# Reading the interface between a minibinder and an F5/8 type C domain

The target is an F5/8 type C domain-containing protein from Hyphomicrobiales, and the sequence may represent just one domain of it. Its site consists mostly of loops, with a few strand residues. The binder has 67 residues and approaches with two helices and adjoining loops.

Target sequence: MGQVDHSSATSASAVSSLRAPDSDLALQTGPNAALRLLRNCVVTNSSGCHRYGYWNEQALFDGSPRTGWCTPSRKVRRVEFLEIDFGRTAAVCTMRLLSRTINPKAGFPGLVRILVPRDTGWEETAAIRTAPNDTDVWHQYEVPRAPTTRWRIEFDEIALRPEGKYFLQFMCLELYEAAQGVSS

Starting binder: MKYIEVIFVKIEGVLVSGDYSREVEIAYQELVDVLIANEDDDSGEPTKKERKLLNKLLALVEKENKQ

In silico complex, binder last:
Amino acid sequence: MGQVDHSSATSASAVSSLRAPDSDLALQTGPNAALRLLRNCVVTNSSGCHRYGYWNEQALFDGSPRTGWCTPSRKVRRVEFLEIDFGRTAAVCTMRLLSRTINPKAGFPGLVRILVPRDTGWEETAAIRTAPNDTDVWHQYEVPRAPTTRWRIEFDEIALRPEGKYFLQFMCLELYEAAQGVSS
Amino acid sequence: MKYIEVIFVKIEGVLVSGDYSREVEIAYQELVDVLIANEDDDSGEPTKKERKLLNKLLALVEKENKQ
Repeated sequence: MGQVDHSSATSASAVSSLRAPDSDLALQTGPNAALRLLRNCVVTNSSGCHRYGYWNEQALFDGSPRTGWCTPSRKVRRVEFLEIDFGRTAAVCTMRLLSRTINPKAGFPGLVRILVPRDTGWEETAAIRTAPNDTDVWHQYEVPRAPTTRWRIEFDEIALRPEGKYFLQFMCLELYEAAQGVSS
Repeated sequence: MKYIEVIFVKIEGVLVSGDYSREVEIAYQELVDVLIANEDDDSGEPTKKERKLLNKLLALVEKENKQ
């Protein structure tokens, strides 16, 4: 008696979820299943924001895909960052990021690091290799739960743009915790 | 800088407030990417590429406003 199981290679961060008949062992992934959006996030520091237009870091959390954060244009690649206060202790487990660029291989970070506060600064809890960007595509990242009040997010390995510069454009950032209050 | 600032204020405000097609949004983003990349340029004159992209965007916006 043999059952053939398709143990195919893991497809990284596929947005489609398997439909399981039993919810006890099935992970519900995505913004609506067993997740709660953090609604009071405040950007307390950043690597900077482009000074023209309607860009600002806090607009990442206003729910509008038409507003967001654009870094200054850089001649030399650098790490760009955000520091975010949650307004309470939370163990974020899922991050969703909307980036707007017309070139999916340019102006997007190859590496995203998540850091939490420690006595001597910041401690890295995750290092995420990103999939290629596309215009108006949401990127979803699963992160280790580490109860904290604050994050630093570092955007590294930023792809060169055709104009010979480096800068990021993100329209939305969403941070989620488990809806059951597992942070205790 | 003044030229670039006028373009940003005028076009970004319109596009944030309106429901334009994906084609217009792509043209806008293409222009914005070049303007941001050139933000250090103190010449005060638009480049040939900026003028071309601006004219492309304005033509698309005009076409959709007539619909």

All structures and effects here come from computer prediction, and none has been confirmed by experiment.

Initially, the binder's first helix lies against target Tyr52, Gly53 and Tyr54. Its second helix runs past target Arg100, Ile102, Arg161 and Gln169 toward Phe167 and Lys165. Below, residues numbered up to 39 belong to the binder, and those from 50 upward to the target. Each design modifies the current lead, at first the starting binder, and is compared with it.

## The two helices

What does p.Asp33Tyr do in the second helix? Asp33 forms a salt bridge with target Arg161 and a hydrogen bond with Gln169. The replacement is predicted to be harmful and is dropped. Tyrosine keeps a bond to Gln169, adds bonds to the backbone of Arg100 and Thr101, and packs widely, but loses the salt bridge. A large ring may fit this polar spot poorly despite its extra contacts.

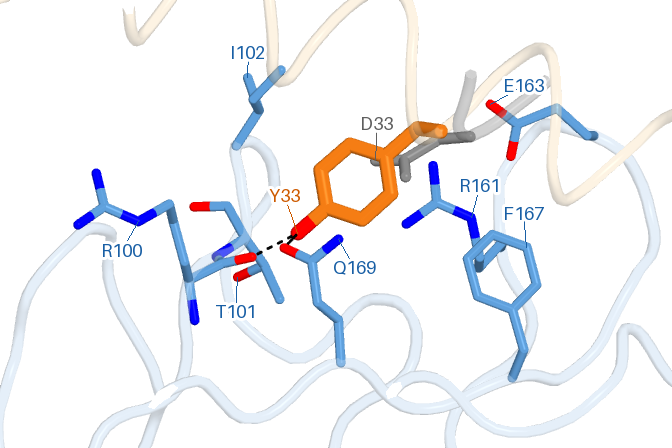
The p.Asp33Tyr replacement, old side chain gray and new orange, with target residues including Arg100, Thr101, Arg161 and Gln169 in blue. These views use one predicted model apiece and draw its polar contacts as dashes; some don't hold up in repeat predictions, and the text doesn't count them.

How does the first helix take p.Val9Ser + p.Val16Arg + p.Ser17Asp? Val9 grazes target Tyr54, Val16 grazes Arg66, and Ser17 has no lasting partner. The design scores about level with the current lead, which stays. Arg16 packs against Tyr54 and hydrogen-bonds to it, while Ser9 and Asp17 make no stable contact. Any gain may be offset elsewhere in the trio.

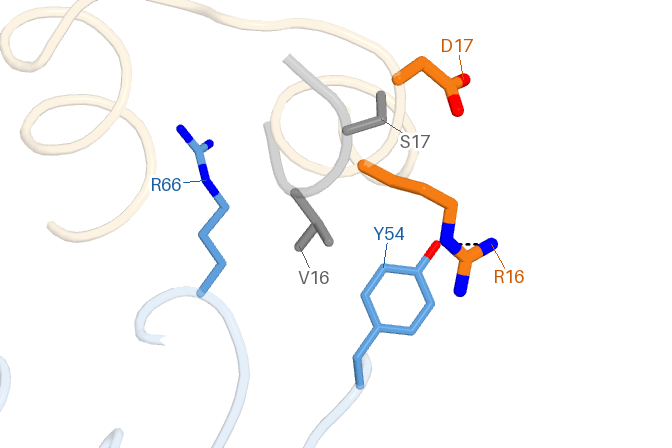
The p.Val16Arg and p.Ser17Asp replacements with target Tyr54 and Arg66.

What follows from p.Phe8Leu? Phe8 rests against target Tyr52. The change is predicted to be harmless, though no improvement, and is not kept. Leucine loses that contact, and binder Asp19 loses its salt bridge to Arg66, suggesting that neither contributes much.

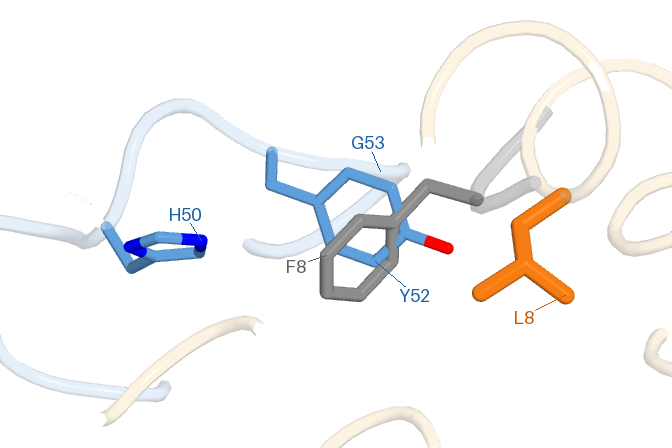
The p.Phe8Leu replacement with target His50, Tyr52 and Gly53.

How does p.Gly13Asp + p.Val16Ile + p.Val32Gln fare? The original residues only brush target Tyr54, Arg66 and Gln169, respectively. This design is predicted to bind more tightly and becomes the current lead. Asp13 hydrogen-bonds to Tyr54, Ile16 packs against that ring, and Gln32 lies against Trp55 while bonding to Arg100. Binder Gly18 and Asp19 lose their links to Arg66. Longer side chains plausibly turn marginal contacts into useful ones, but no single replacement can take the credit.

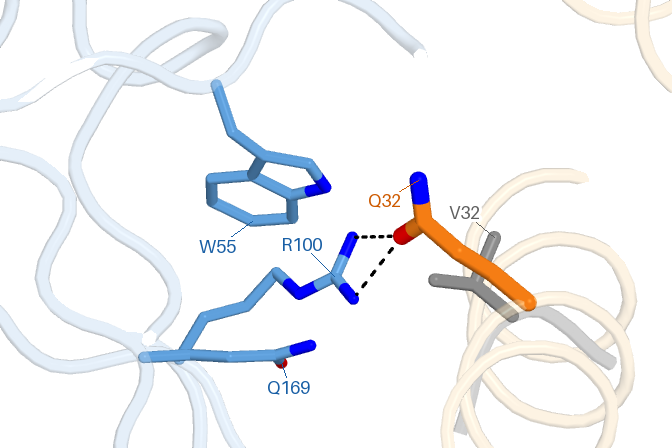
The p.Val32Gln replacement with target Trp55, Arg100 and Gln169.

## The second helix and its following loop

What happens with p.Asp33Ile? In the current lead, Asp33 pairs with target Arg100 and Arg161 and hydrogen-bonds to Gln169. The calculation strongly disfavors the change, so aspartate stays. Isoleucine merely packs against Ile102, and binder Asp13 loses its bond to Tyr54. A branched hydrocarbon probably leaves the surrounding polar groups unsatisfied.

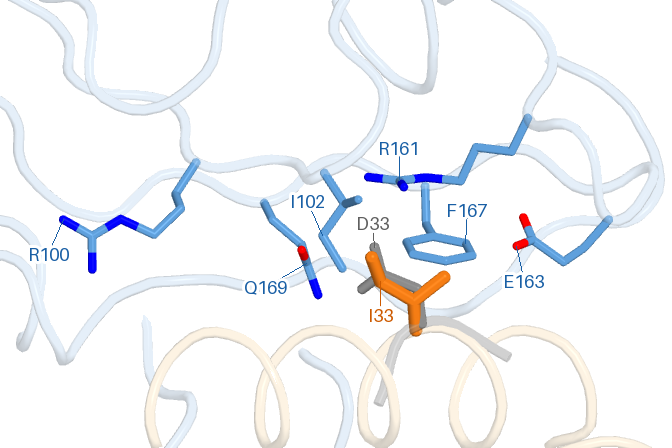
The p.Asp33Ile replacement with target Arg100, Ile102, Arg161 and Gln169.

What is the effect of p.Leu35Met + p.Glu39Gly? Leu35 has no regular target contact, whereas Glu39 packs against target His50 and Ser73, hydrogen-bonding to the former and to the latter's backbone. The pair is predicted to destabilize the complex and is set aside. Neither new residue engages the target. Losing the glutamate's bonds is the likelier cause, although a contribution from methionine cannot be excluded.

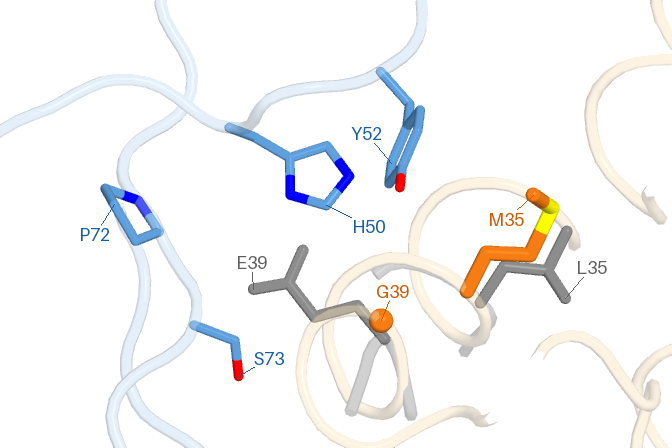
The p.Glu39Gly and p.Leu35Met replacements with target His50, Tyr52, Pro72 and Ser73.

How about p.Glu30Leu + p.Asp33Trp + p.Glu39Trp? Glu30 lies against target Ile102, Asp33 engages the two arginines and Gln169, and Glu39 holds His50 and Ser73. The design scores far below the current lead and is discarded. No reliable pose emerges, so its contacts cannot be read. Trading three acids for bulky hydrophobic groups may disrupt both fit and polar pairing.

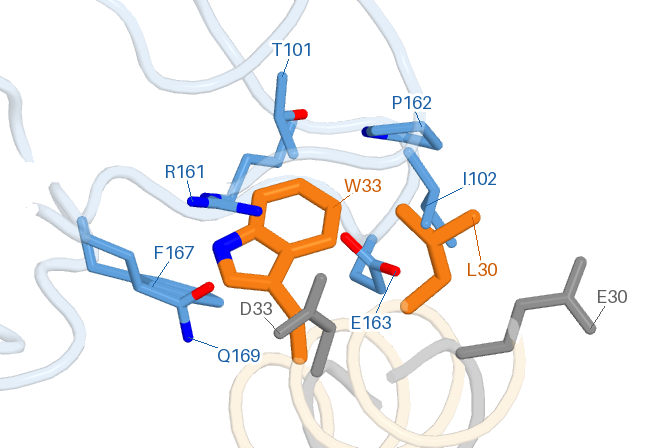
The p.Asp33Trp and p.Glu30Leu replacements, overlaid on the earlier design's pose, with target Ile102, Arg161, Phe167 and Gln169.

## The ends of the helices

What does p.Glu5Tyr bring to the start of the first helix? Glu5 makes only glancing contact with target Tyr52. The replacement is predicted to be neutral and is not adopted. Tyrosine packs against Tyr52 and hydrogen-bonds to His50, yet contacts at this edge seem to add little.

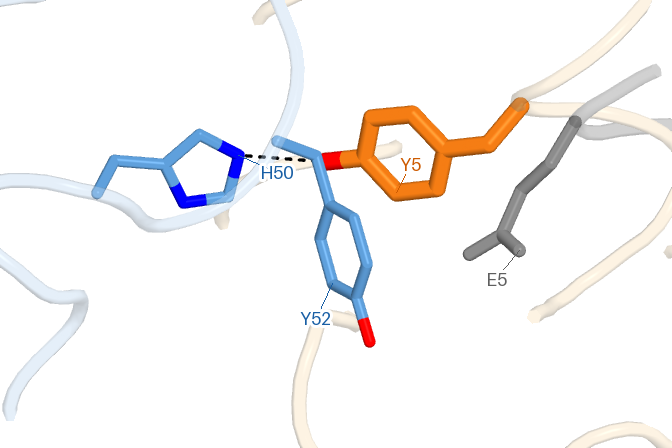
The p.Glu5Tyr replacement with target His50 and Tyr52.

How does p.Glu12Asp + p.Ile16Asn + p.Ala37Ile compare? Glu12 and Ile16 both lean on target Tyr54. Ala37, ending the second helix, nestles against Glu163 and Lys165, with a backbone hydrogen bond to the lysine. The design is predicted to bind much more weakly, and the current lead stands. Asp12 still meets Tyr54, but Asn16 hardly reaches it and binder Asp13 loses its bond there. Ile37 keeps alanine's contacts and adds Phe167. Looser packing at Tyr54, crowding at position 37, or both could be responsible.

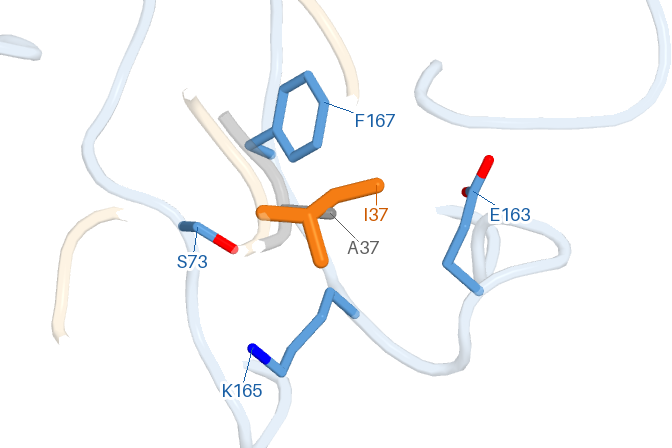
The p.Ala37Ile replacement with target Ser73, Glu163, Lys165 and Phe167.

What about p.Ala37Leu alone? It replaces the same methyl group beside target Glu163 and Lys165. This is predicted to be very harmful, so alanine remains. Leucine keeps the backbone bond and touches Glu163 and Phe167, but the binder shifts, losing the Asp13 bond to Tyr54 and the Asp33 salt bridge to Arg161. Position 37 apparently has little spare room.

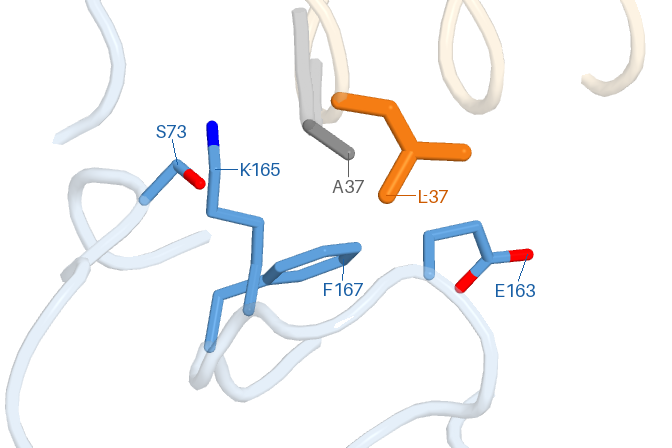
The p.Ala37Leu replacement with target Ser73, Glu163, Lys165 and Phe167.

## The connecting loop and flanking helices

What comes of p.Tyr20Phe? Tyr20 sits in the loop between the helices, without a consistent target partner. The calculation favors the replacement, making this design the current lead. Phenylalanine, which simply lacks the hydroxyl, has no such partner either. The contacts do not explain the gain.

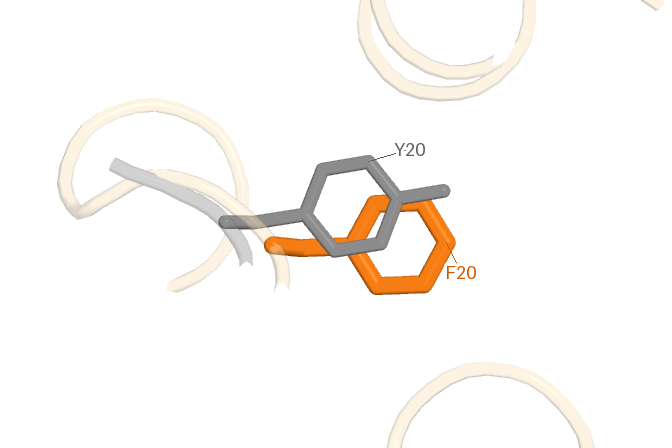
The p.Tyr20Phe replacement, with no target residue near enough to draw.

Where does p.Leu15Ile + p.Asp33Asn leave the complex? Leu15 has no persistent target contact, while Asp33 pairs with target Arg100 and Arg161 and bonds to Gln169. The two replacements are predicted to stabilize the complex, and both are carried forward. Ile15 brushes Arg66. Asn33 gives up the salt bridges but retains the Gln169 bond and packs against Phe167, while binder Glu25 now pairs with Arg100. Compact size and polarity may matter more than charge at position 33, though the two changes cannot be separated.

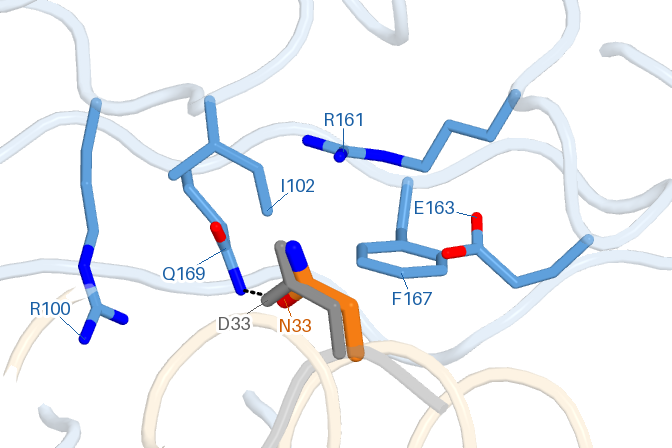
The p.Asp33Asn replacement with target Arg100, Arg161, Phe167 and Gln169.

What results from p.Ile16Phe + p.Ala37Arg + p.Glu39Gln? Ile16 now packs against target Tyr54 and Arg66, bonding to the arginine through its backbone. Ala37 adjoins Glu163 and Lys165, and Glu39 bonds to His50 and Ser73. The combination is heavily disfavored by the calculation and is dropped. It yields no trustworthy pose. Crowding by Arg37 would fit the leucine result, but the other replacements may contribute.

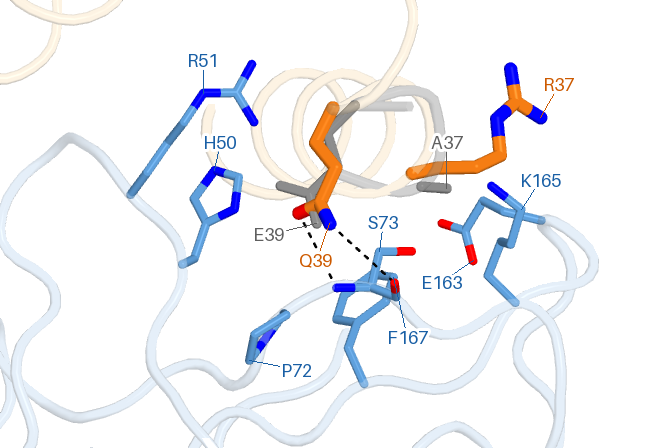
The p.Glu39Gln and p.Ala37Arg replacements with target His50, Ser73, Glu163 and Lys165.

How does the second helix respond to p.Gln29Asp + p.Asn33Trp? Gln29 lies across target Arg100 and Ile102, and Asn33 contacts Phe167 and Gln169. The design scores below the current lead and is not kept. Asp29 gains a salt bridge to Arg100 but leaves Ile102. Trp33 packs broadly and still bonds to Gln169, while binder Gln32 switches its hydrogen bond from Arg100 to Gln169. As with tyrosine, bulk at position 33 may cost more than it gains, though Asp29 could share the blame.

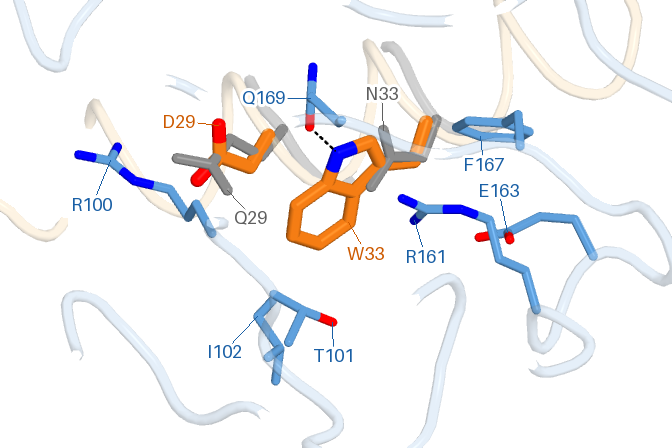
The p.Asn33Trp and p.Gln29Asp replacements with target Arg100, Ile102, Phe167 and Gln169.

What does p.Ile15Ser + p.Ala37Glu do? Ile15 just reaches target Arg66, and Ala37 sits against Glu163 and Lys165. Predicted binding is far weaker, so the current lead is retained. The pose is too uncertain to interpret. Glutamate may be too large here and may repel Glu163, but the effect of Ser15 is unknown.

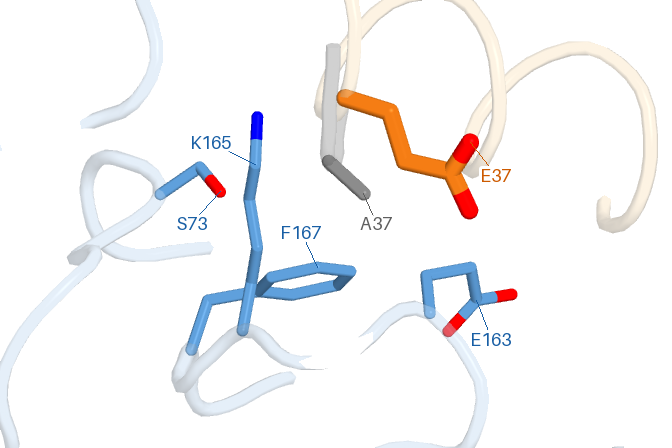
The p.Ala37Glu replacement with target Ser73, Glu163, Lys165 and Phe167.

## The whole interface

The best design carries p.Gly13Asp + p.Leu15Ile + p.Val16Ile + p.Tyr20Phe + p.Val32Gln + p.Asp33Asn. It scores far above the starting binder, and its interface is predicted with confidence.

Final binder: MKYIEVIFVKIEDVIISGDFSREVEIAYQELQNVLIANEDDDSGEPTKKERKLLNKLLALVEKENKQ

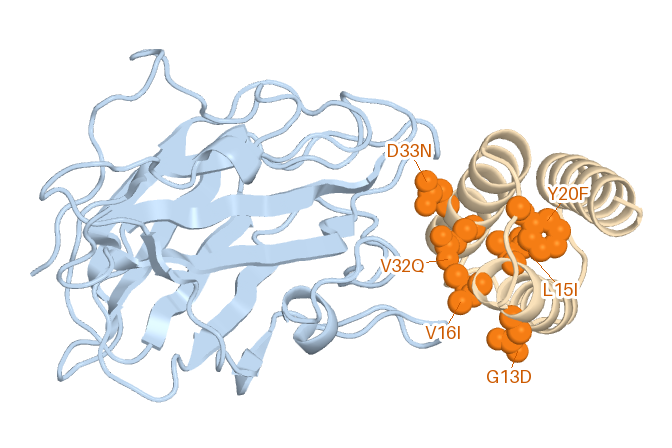
The final complex, target pale blue and binder pale orange, with side chains that differ from the start as orange spheres.

Along the first helix, the predictions favor Asp13 and Ile16 as polar and hydrophobic partners for target Tyr54, in combination with Gln32 reaching Trp55 and Arg100 from the second helix. Ring contacts with Tyr52 from positions 5 and 8 make little difference. Phe20 is preferred to tyrosine for reasons that remain unclear.

The second helix appears more demanding. The predictions favor a compact polar residue at position 33, aspartate or asparagine, bonding to target Gln169, and a small alanine at 37 against Glu163 and Lys165. Ile36, never varied, packs against His50, Cys70 and Phe167, and glutamate seems worth keeping at 39 for its bonds to His50 and Ser73. The calculations argue against aromatic or branched hydrophobic residues at 33 and against enlarging 37, even when the new side chain touches more of the target.